Target, a bacterial VOC domain-containing protein: MIKGIGHIALAVRDIEGVAAALCRTIGLPLPPIKTFPERRMKVALVEVGPVQLELLEDLSETGMIARHVAAHGNSIHHFCLITDAIDADLQELKQREVPLMDPVPREGLRGKRIAFISPELLKGIPIELSDP

Starting binder, a nanobody: QVQLQESGGGLVQPGGSLRLSCTASESIDDIHTVGWYRQISGKERELVARIYRVEGSIDYSDSVKGRFTITRDNTKNTVYLQMNSLKRGDTAVYYCNALLADGDIFEFIWGQGTQVTVSS

Here is the predicted structure of the unmutated complex.
């Protein structure tokens, strides 16, 4: 069962500048910016109540997030819904012929099981399902 | 960056057959999904068929089930679409598509498209 929004992922250049501007504007503490060298990624999690704004910056000029920013500018990449029953939810979505990117769960960046609904459902907007 | 090149489009009579090919510039073993979409003039691009790498399952749109078959040849980095019993309504630009994924990061790669025209 879907329990709520987990995060909204933002693909950015200049994650330090973006995080500072955002947090100053909305009056929240600046989060740490974490570097994951093995994923070639910088990540900052801005907590807004129960929802996280997940800022993502590629360390590589040619990585997937860098290419997204080159094509679209700083922008929303996807949003995530938390579910307490990801296997059952995917089975129901398959049975209803909902387009899926992931017919079975896989490991996400934070070690949780995830699956994407195809962006064709919302005509270009990807939806992530995630374990709590 | 993976690049996709389609071939095999053309003009065919109703009831005829065509085989589309899509060759990837890099190994398709690591690609999350590969498939075919089409854009009928005046309509949005729609799924035709898709193969998932992990489980090997295949999705077909209802409009092509029983008539079209998707296959892959990993040794040639090629995905095929066999189109049988073609109808005038199958006239479209057909696009090869690949999904690259790493964790919750993903990217869609599109080919240039190949025209299929079903006309008598």
């Amino acid at each position: 069962m879907i329990k709520g929004i987990g995060h909204i992922a933002l693909a950015v250049r200049d994650i330090e500048g973006v995080a500072a501007a955002l947090c100053r504007t909305i009056g929240l503490p600046l989060p740490p910016i974490k570097t994951f060298p093995e994923r070639r990624m910088k990540v900052a999690l801005v907590e807004v109540g129960p929802v996280q704004l997940e800022l993502l910056e590629d360390l590589s000029e040619t990585g997937m997030i860098a290419r997204h920013v080159a094509a679209h500018g700083n922008s929303i990449h996807h949003f995530c819904l938390i579910t307490d029953a990801i296997d059952a939810d995917l089975q129901e979505l398959k049975q209803r012929e909902v387009p899926l990117m992931d017919p079975v769960p896989r490991e996400g960046l934070r070690g949780k099981r995830i699956a994407f609904i195809s962006p064709e459902l919302l005509k270009g907007i990807p939806i992530e399902l995630s374990d709590p | 960056q993976v690049q996709l090149q389609e071939s095999g489009g053309g003009l065919v009579q109703p009831g005829g057959s065509l085989r589309l090919s899509c060759t990837a510039s890099e190994s398709i073993d690591d690609i999350h999904t590969v498939g075919w979409y089409r854009q009928i003039s005046g309509k949005e691009r729609e799924l035709v068929a898709r193969i998932y790498r992990v489980e090997g399952s295949i999705d077909y749109s209802d409009s092509v089930k029983g008539r079209f078959t998707i296959t892959r040849d990993n040794t040639k980095n090629t995905v095929y679409l066999q189109m049988n019993s073609l109808k005038r309504g199958d006239t479209a630009v057909y696009y090869c598509n690949a999904l690259l994924a790493d964790g919750d990061i993903f990217e869609f790669i599109w080919g240039q498209g190949t025209q299929v025209t079903v006309s008598s």

The site spanned strands bearing target H77, R106 and F116, helical segments bearing R39, M64 and R67, and loops around M101 and L109. The starting binder met it mainly through CDR3, with further contacts from CDR1, CDR2 and the framework. Residues are numbered sequentially along each chain, without an antibody numbering scheme. All structures were modelled, and every effect on binding is a prediction rather than a measurement. Each round mutated the parent, meaning the best design up to that point.

## Round 1

Given H32R and D104I, the binder was predicted to bind far worse. In the parent, H32 of CDR1 hydrogen-bonded to target D102 and the M101 backbone, while D104 of CDR3 lay against target L109, near the like charges of E54 and E128. The variant had no reliable pose, so neither mutation could be singled out.

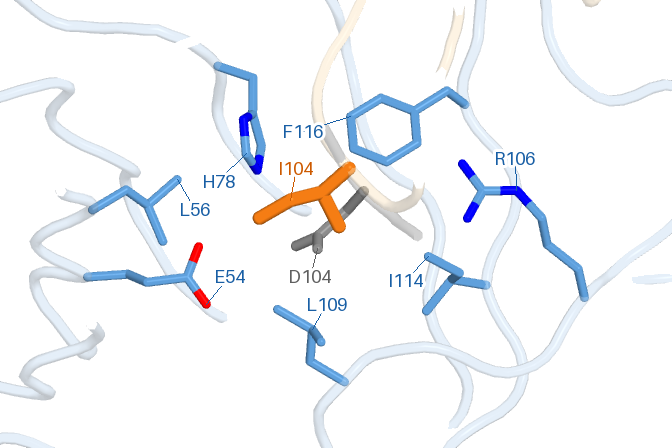
Binder D104I near target E54, H78 and L109, with the old side chain gray, the new one orange and target residues blue. Each close-up shows one of several predicted models, with close polar atoms joined by dashes; the description keeps to bonds found in a majority of the models.

## Round 2

With H32N and Y52H, predicted engagement of the target faded. Y52 of CDR2 had rested on target P103 and hydrogen-bonded to the target L100 backbone. Both replacements were smaller and may have fallen short of their polar partners, but the complex was too uncertain to show this.

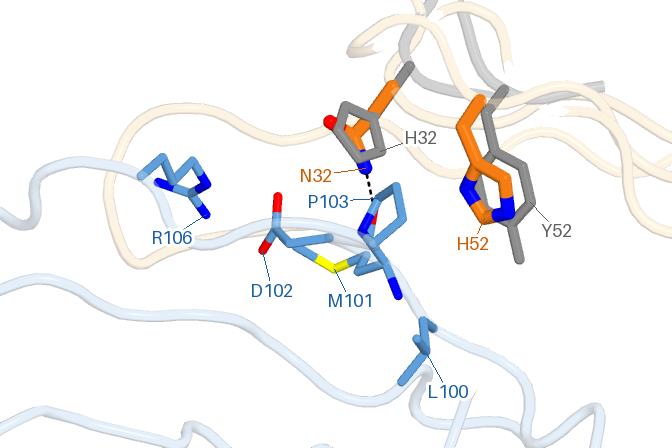
Binder Y52H and H32N beside target L100, M101, D102 and P103.

## Round 3

The predicted outcome of Y52F and G103F was essentially no change, and the parent was kept. Without its hydroxyl, binder F52 lost the hydrogen bond but still touched target P103. In CDR3, F103 kept glycine's backbone bond to target R106 and added packing against target R39, E107, G108 and L109. Gain and loss may have cancelled.

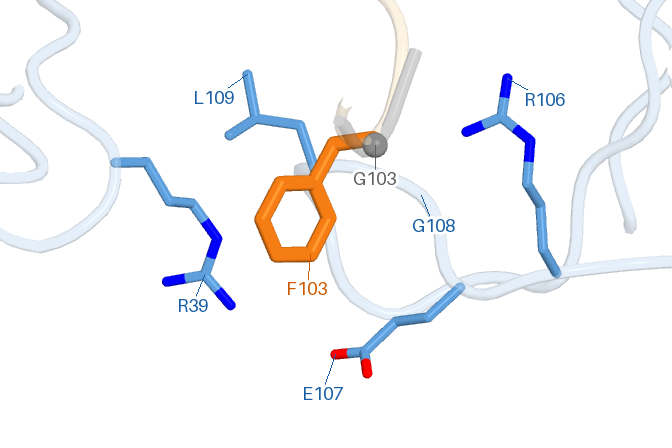
Binder G103F beside target R39, R106, G108 and L109.

## Round 4

The complex carrying L100F and F108L, both in CDR3, was predicted to be less tight than the parent's. Binder F100 only grazed target M64, as leucine had, while L108 gave up most of phenylalanine's contact with target P119. Losing an aromatic ring against proline was a plausible cost, though it was not tested alone.

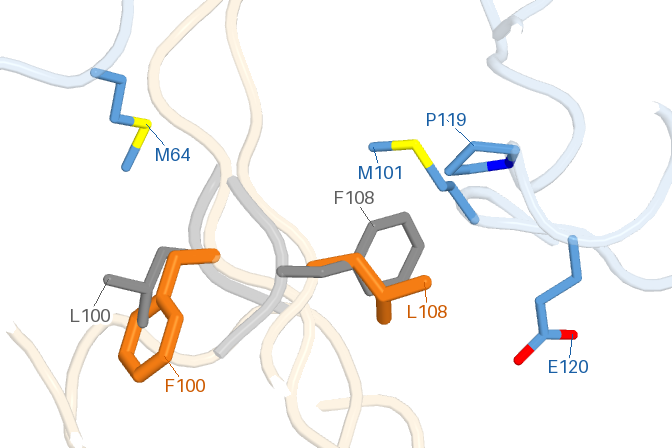
Binder F108L and L100F with target M64, M101 and P119.

## Round 5

The Y52F and G103D variant looked like a worse binder in the model. Binder F52 again touched only target P103. D103 kept the backbone bond to target R106, contacted R39, G108 and L109, and formed a salt bridge with R39. Since only position 103 differed from round 3, aspartate suited it less than phenylalanine, perhaps because the salt bridge did not repay partly burying a charge.

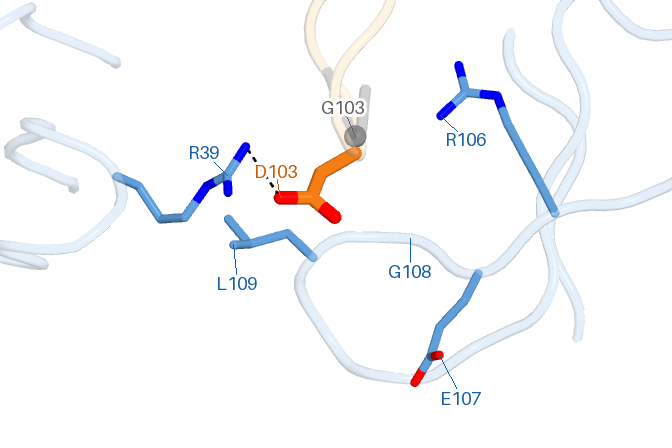
Binder G103D beside target R39, R106, G108 and L109.

## Round 6

Introducing Y52D and D104F sharply lowered predicted binding, and no dependable pose emerged. The first replaced the binder's ring against target P103 with a short acid. The second removed a charge near target E54 and E128 but added considerable bulk. Any relief of repulsion was apparently insufficient.

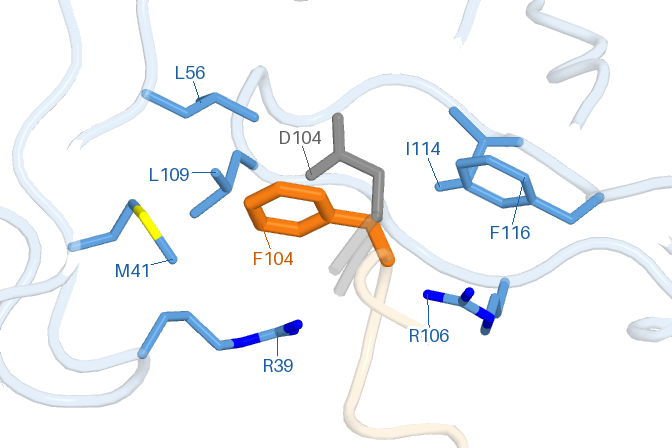
Binder D104F among target L56, R106, L109 and F116.

## Round 7

Given H32N and T33R in CDR1, the binder was expected to bind worse. N32 lost histidine's hydrogen bonds and merely brushed target D102 and R106. Where threonine had skimmed target M101, R33 hydrogen-bonded to target S118 and the L100 backbone and paired with E120. Binder V54 also reached target V104, and binder E55 paired with target K94. These gains apparently did not offset the loss of histidine.

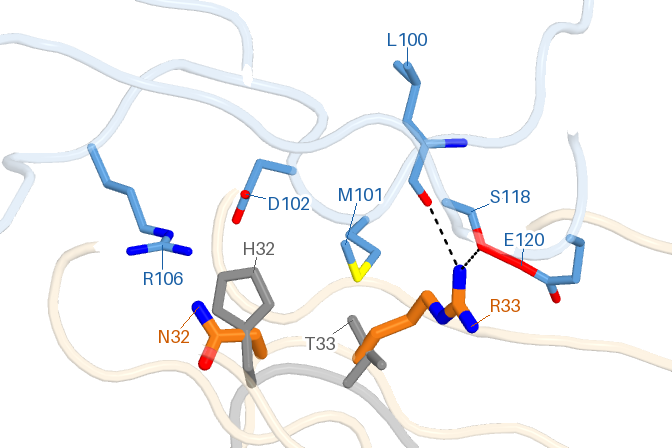
Binder T33R and H32N with target L100, D102, S118 and E120.

## Round 8

With A101V and D104Y in CDR3, modelled engagement fell steeply. Binder A101 had made only glancing contact with target M64 and R106. The variant could not be placed reliably, making this another case in which a large uncharged residue at binder position 104 accompanied a lost pose.

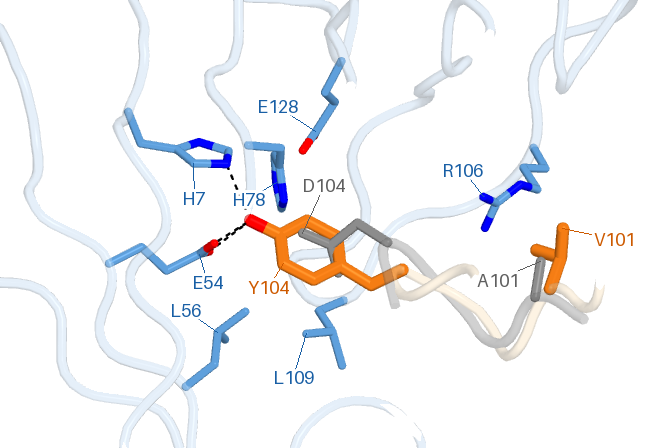
Binder D104Y and A101V with target H7, E54, H78 and R106.

## Round 9

The predicted outcome of L100I and D104G was a large loss, again without a trustworthy pose. Binder L100 had had little contact to lose, whereas glycine removed the side chain lying against target L109. Bulk alone therefore seemed unlikely to explain the results at position 104. The acid itself may have mattered, or glycine may have loosened the loop.

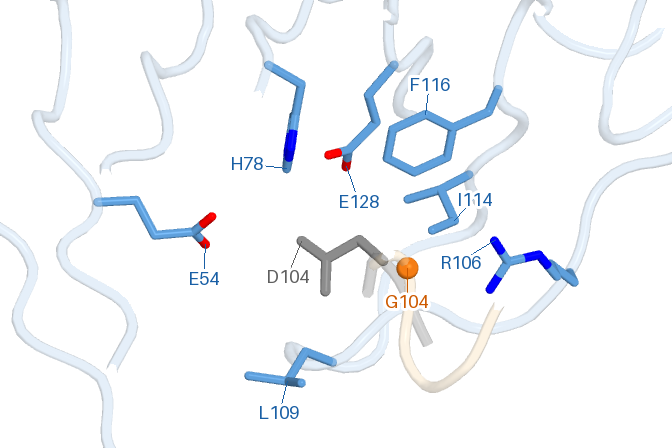
Binder D104G near target E54, H78, L109 and E128.

## Round 10

The complex carrying A101V and G103L was predicted to be tighter, and this variant became the parent. Binder V101 now packed against target R106. L103 preserved the backbone bond to R106 and covered target R39, G108 and L109, a surface suited to a nonpolar side chain. Binder D104 also gained a salt bridge with target R110. Credit could not be divided, but the presence of A101V here pointed to D104Y as the likelier problem in round 8.

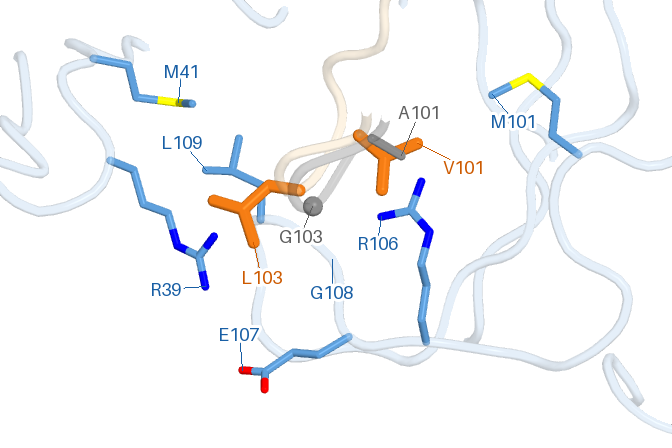
Binder G103L and A101V with target R39, R106, G108 and L109.

## Round 11

The L100V and D104E variant looked like a better binder in the model and was carried forward. Binder V100 settled against target M64. E104 lost aspartate's bond to the target L109 backbone but kept the L109 packing and R110 salt bridge. One methylene longer, it hydrogen-bonded to target H7 and H78 and packed against H78, F116 and E128. These partners plausibly compensated for the nearby target acids E54 and E128.

Elsewhere, binder F106 gained contact with target P119, while binder H32 and F108 lost contacts with target M101, and binder V101 eased away from target R106.

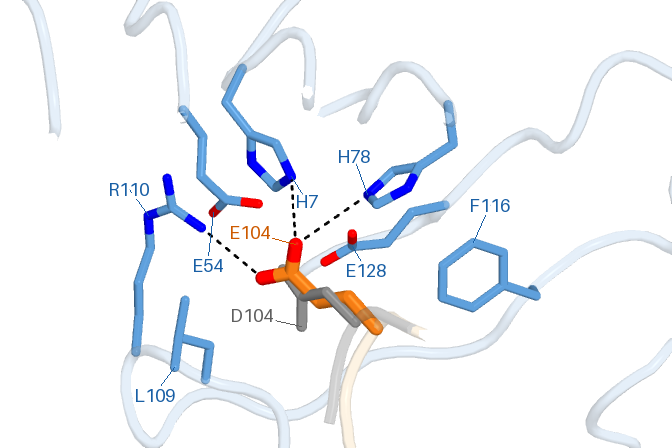
Binder D104E among target H7, H78, R110 and E128.

## Round 12

Introducing L99R and E104F in CDR3 greatly lowered predicted binding and left the pose unresolved. Arginine placed a charge where binder L99 had lain against nonpolar target M101. Phenylalanine could not reproduce glutamate's bonds to target H7, H78 and R110. Either change could have been responsible.

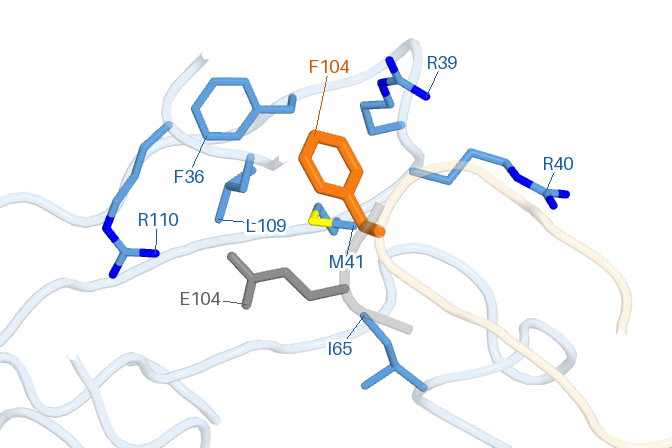
Binder E104F, laid onto the parent's pose, with target R39, M41, L109 and R110.

## Round 13

Given Y52E and E107K, the binder was predicted to bind much worse, with no credible pose. Binder E107 in CDR3 had touched target M64 and paired with R67, which lysine would be expected to repel. Glutamate at binder position 52 also replaced the ring against target P103 with a charge.

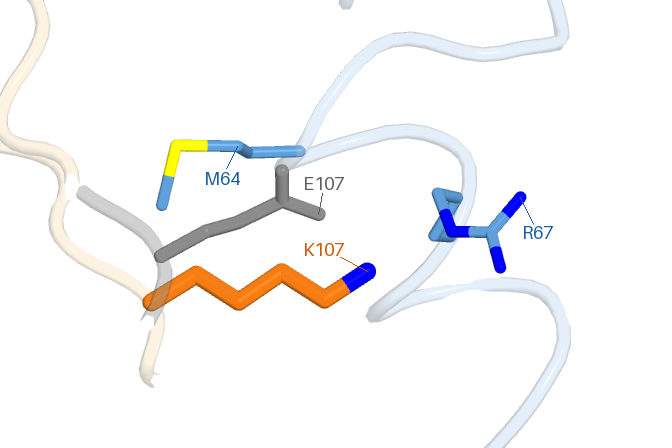
Binder E107K beside target M64 and R67.

## Round 14

With L103N and E107D, predicted engagement dropped sharply and the pose became uncertain. Asparagine put a polar group where binder L103 had covered target R39, G108 and L109. Aspartate kept the charge at binder position 107 but may have been too short to reach both target M64 and R67.

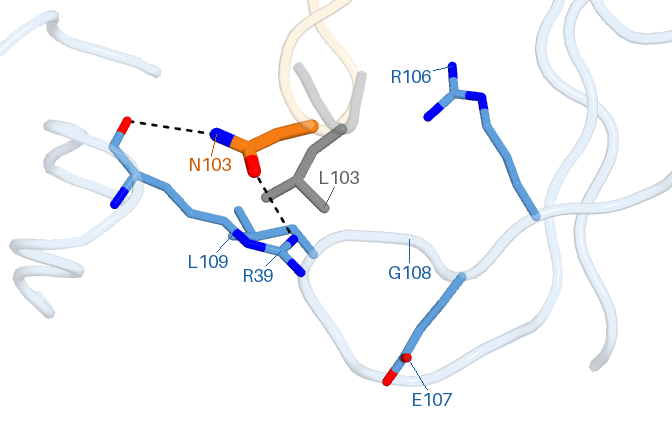
Binder L103N beside target R39, R106, G108 and L109.

## Round 15

The predicted outcome of Y52L and S57I in CDR2 was an improvement, and both passed into the parent. Binder L52 stayed against target P103 but lost tyrosine's bond to the target L100 backbone, which binder R50 took over. I57 lightly touched target P103 and V104, where serine had made no steady contact.

Binder V54 and F108 gained packing against target V104 and M101, respectively, while binder Y37 lost its bond to target E120. A better nonpolar fit along this target loop may explain the result, although neither mutation was isolated.

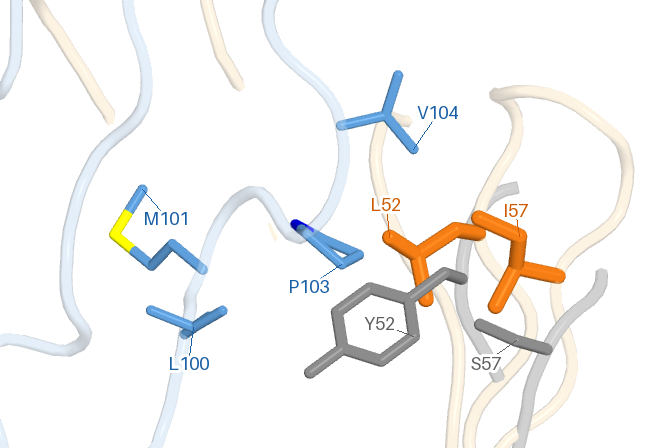
Binder Y52L and S57I beside target L100, P103 and V104.

## Round 16

The complex carrying E104Y and E107M was predicted to be far less tight, and no reliable pose was found. The mutations removed the binder acids that had paired with target R110 and R67. Methionine might still have touched target M64, but neither replacement could form a salt bridge.

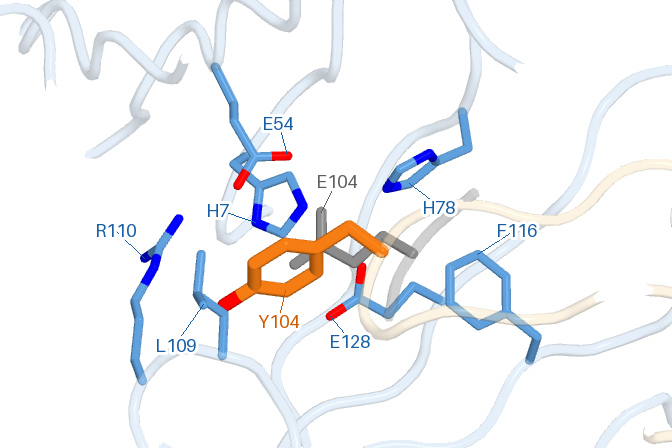
Binder E104Y among target H7, H78, R110 and E128.

## Round 17

The V101F and I105A variant looked like a far worse binder in the model. In CDR3, F101 packed against target M101, R106 and F116, more than valine had reached. A105 kept target M64 and I65 but lost isoleucine's contacts with L56 and H77.

Binder H32 shifted from target D102 to M101, binder R50 exchanged the target L100 backbone for E120, and binder V54 left target V104. An underfilled hydrophobic pocket at 105, displacement by the larger F101, or both could explain the loss.

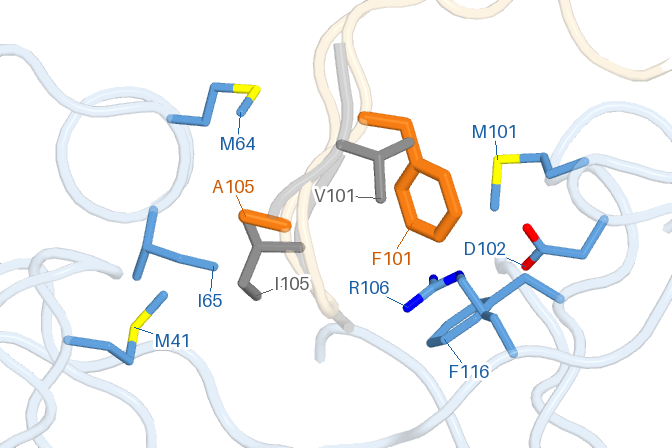
Binder I105A and V101F with target M64, I65, M101 and F116.

## Final design

The best design came from round 15: QVQLQESGGGLVQPGGSLRLSCTASESIDDIHTVGWYRQISGKERELVARILRVEGIIDYSDSVKGRFTITRDNTKNTVYLQMNSLKRGDTAVYYCNALVVDLEIFEFIWGQGTQVTVSS

It carried Y52L, S57I, L100V, A101V, G103L and D104E. It was predicted to bind far better than the starting nanobody, with a confidently modelled interface.

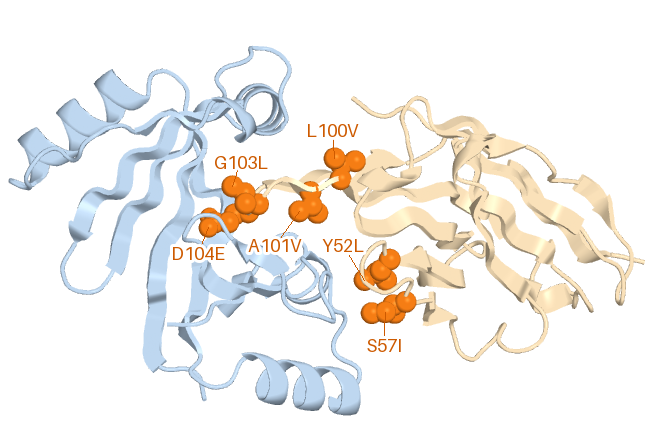
The final complex, with the target pale blue, the binder pale orange and side chains that differ from the start as orange spheres.

The predictions favored a CDR3 combining nonpolar packing with well-placed acids. Binder E104 reached target H7, H78 and R110, binder E107 paired with R67, and the unmutated binder D102 paired with R39. Leucine at binder 103 covered target R39, G108 and L109, and isoleucine at 105 fitted among L56, M64, I65 and H77. Binder L99, F106 and F108 surrounded target M101, with the two rings also meeting P119, and valines were favored at binder 100 and 101. Outside CDR3, the preferred design kept H32 bonded to target D102 and R50 to the target L100 backbone, with nonpolar residues at 52, 54 and 57 along target P103 and V104.

The predictions disfavored uncharged residues at binder 104, replacement of H32 or E107, aspartate or asparagine at 103, acids or histidine at 52, and smaller side chains at 105 or 108. Because mutations came in pairs, most of these preferences remained inferences.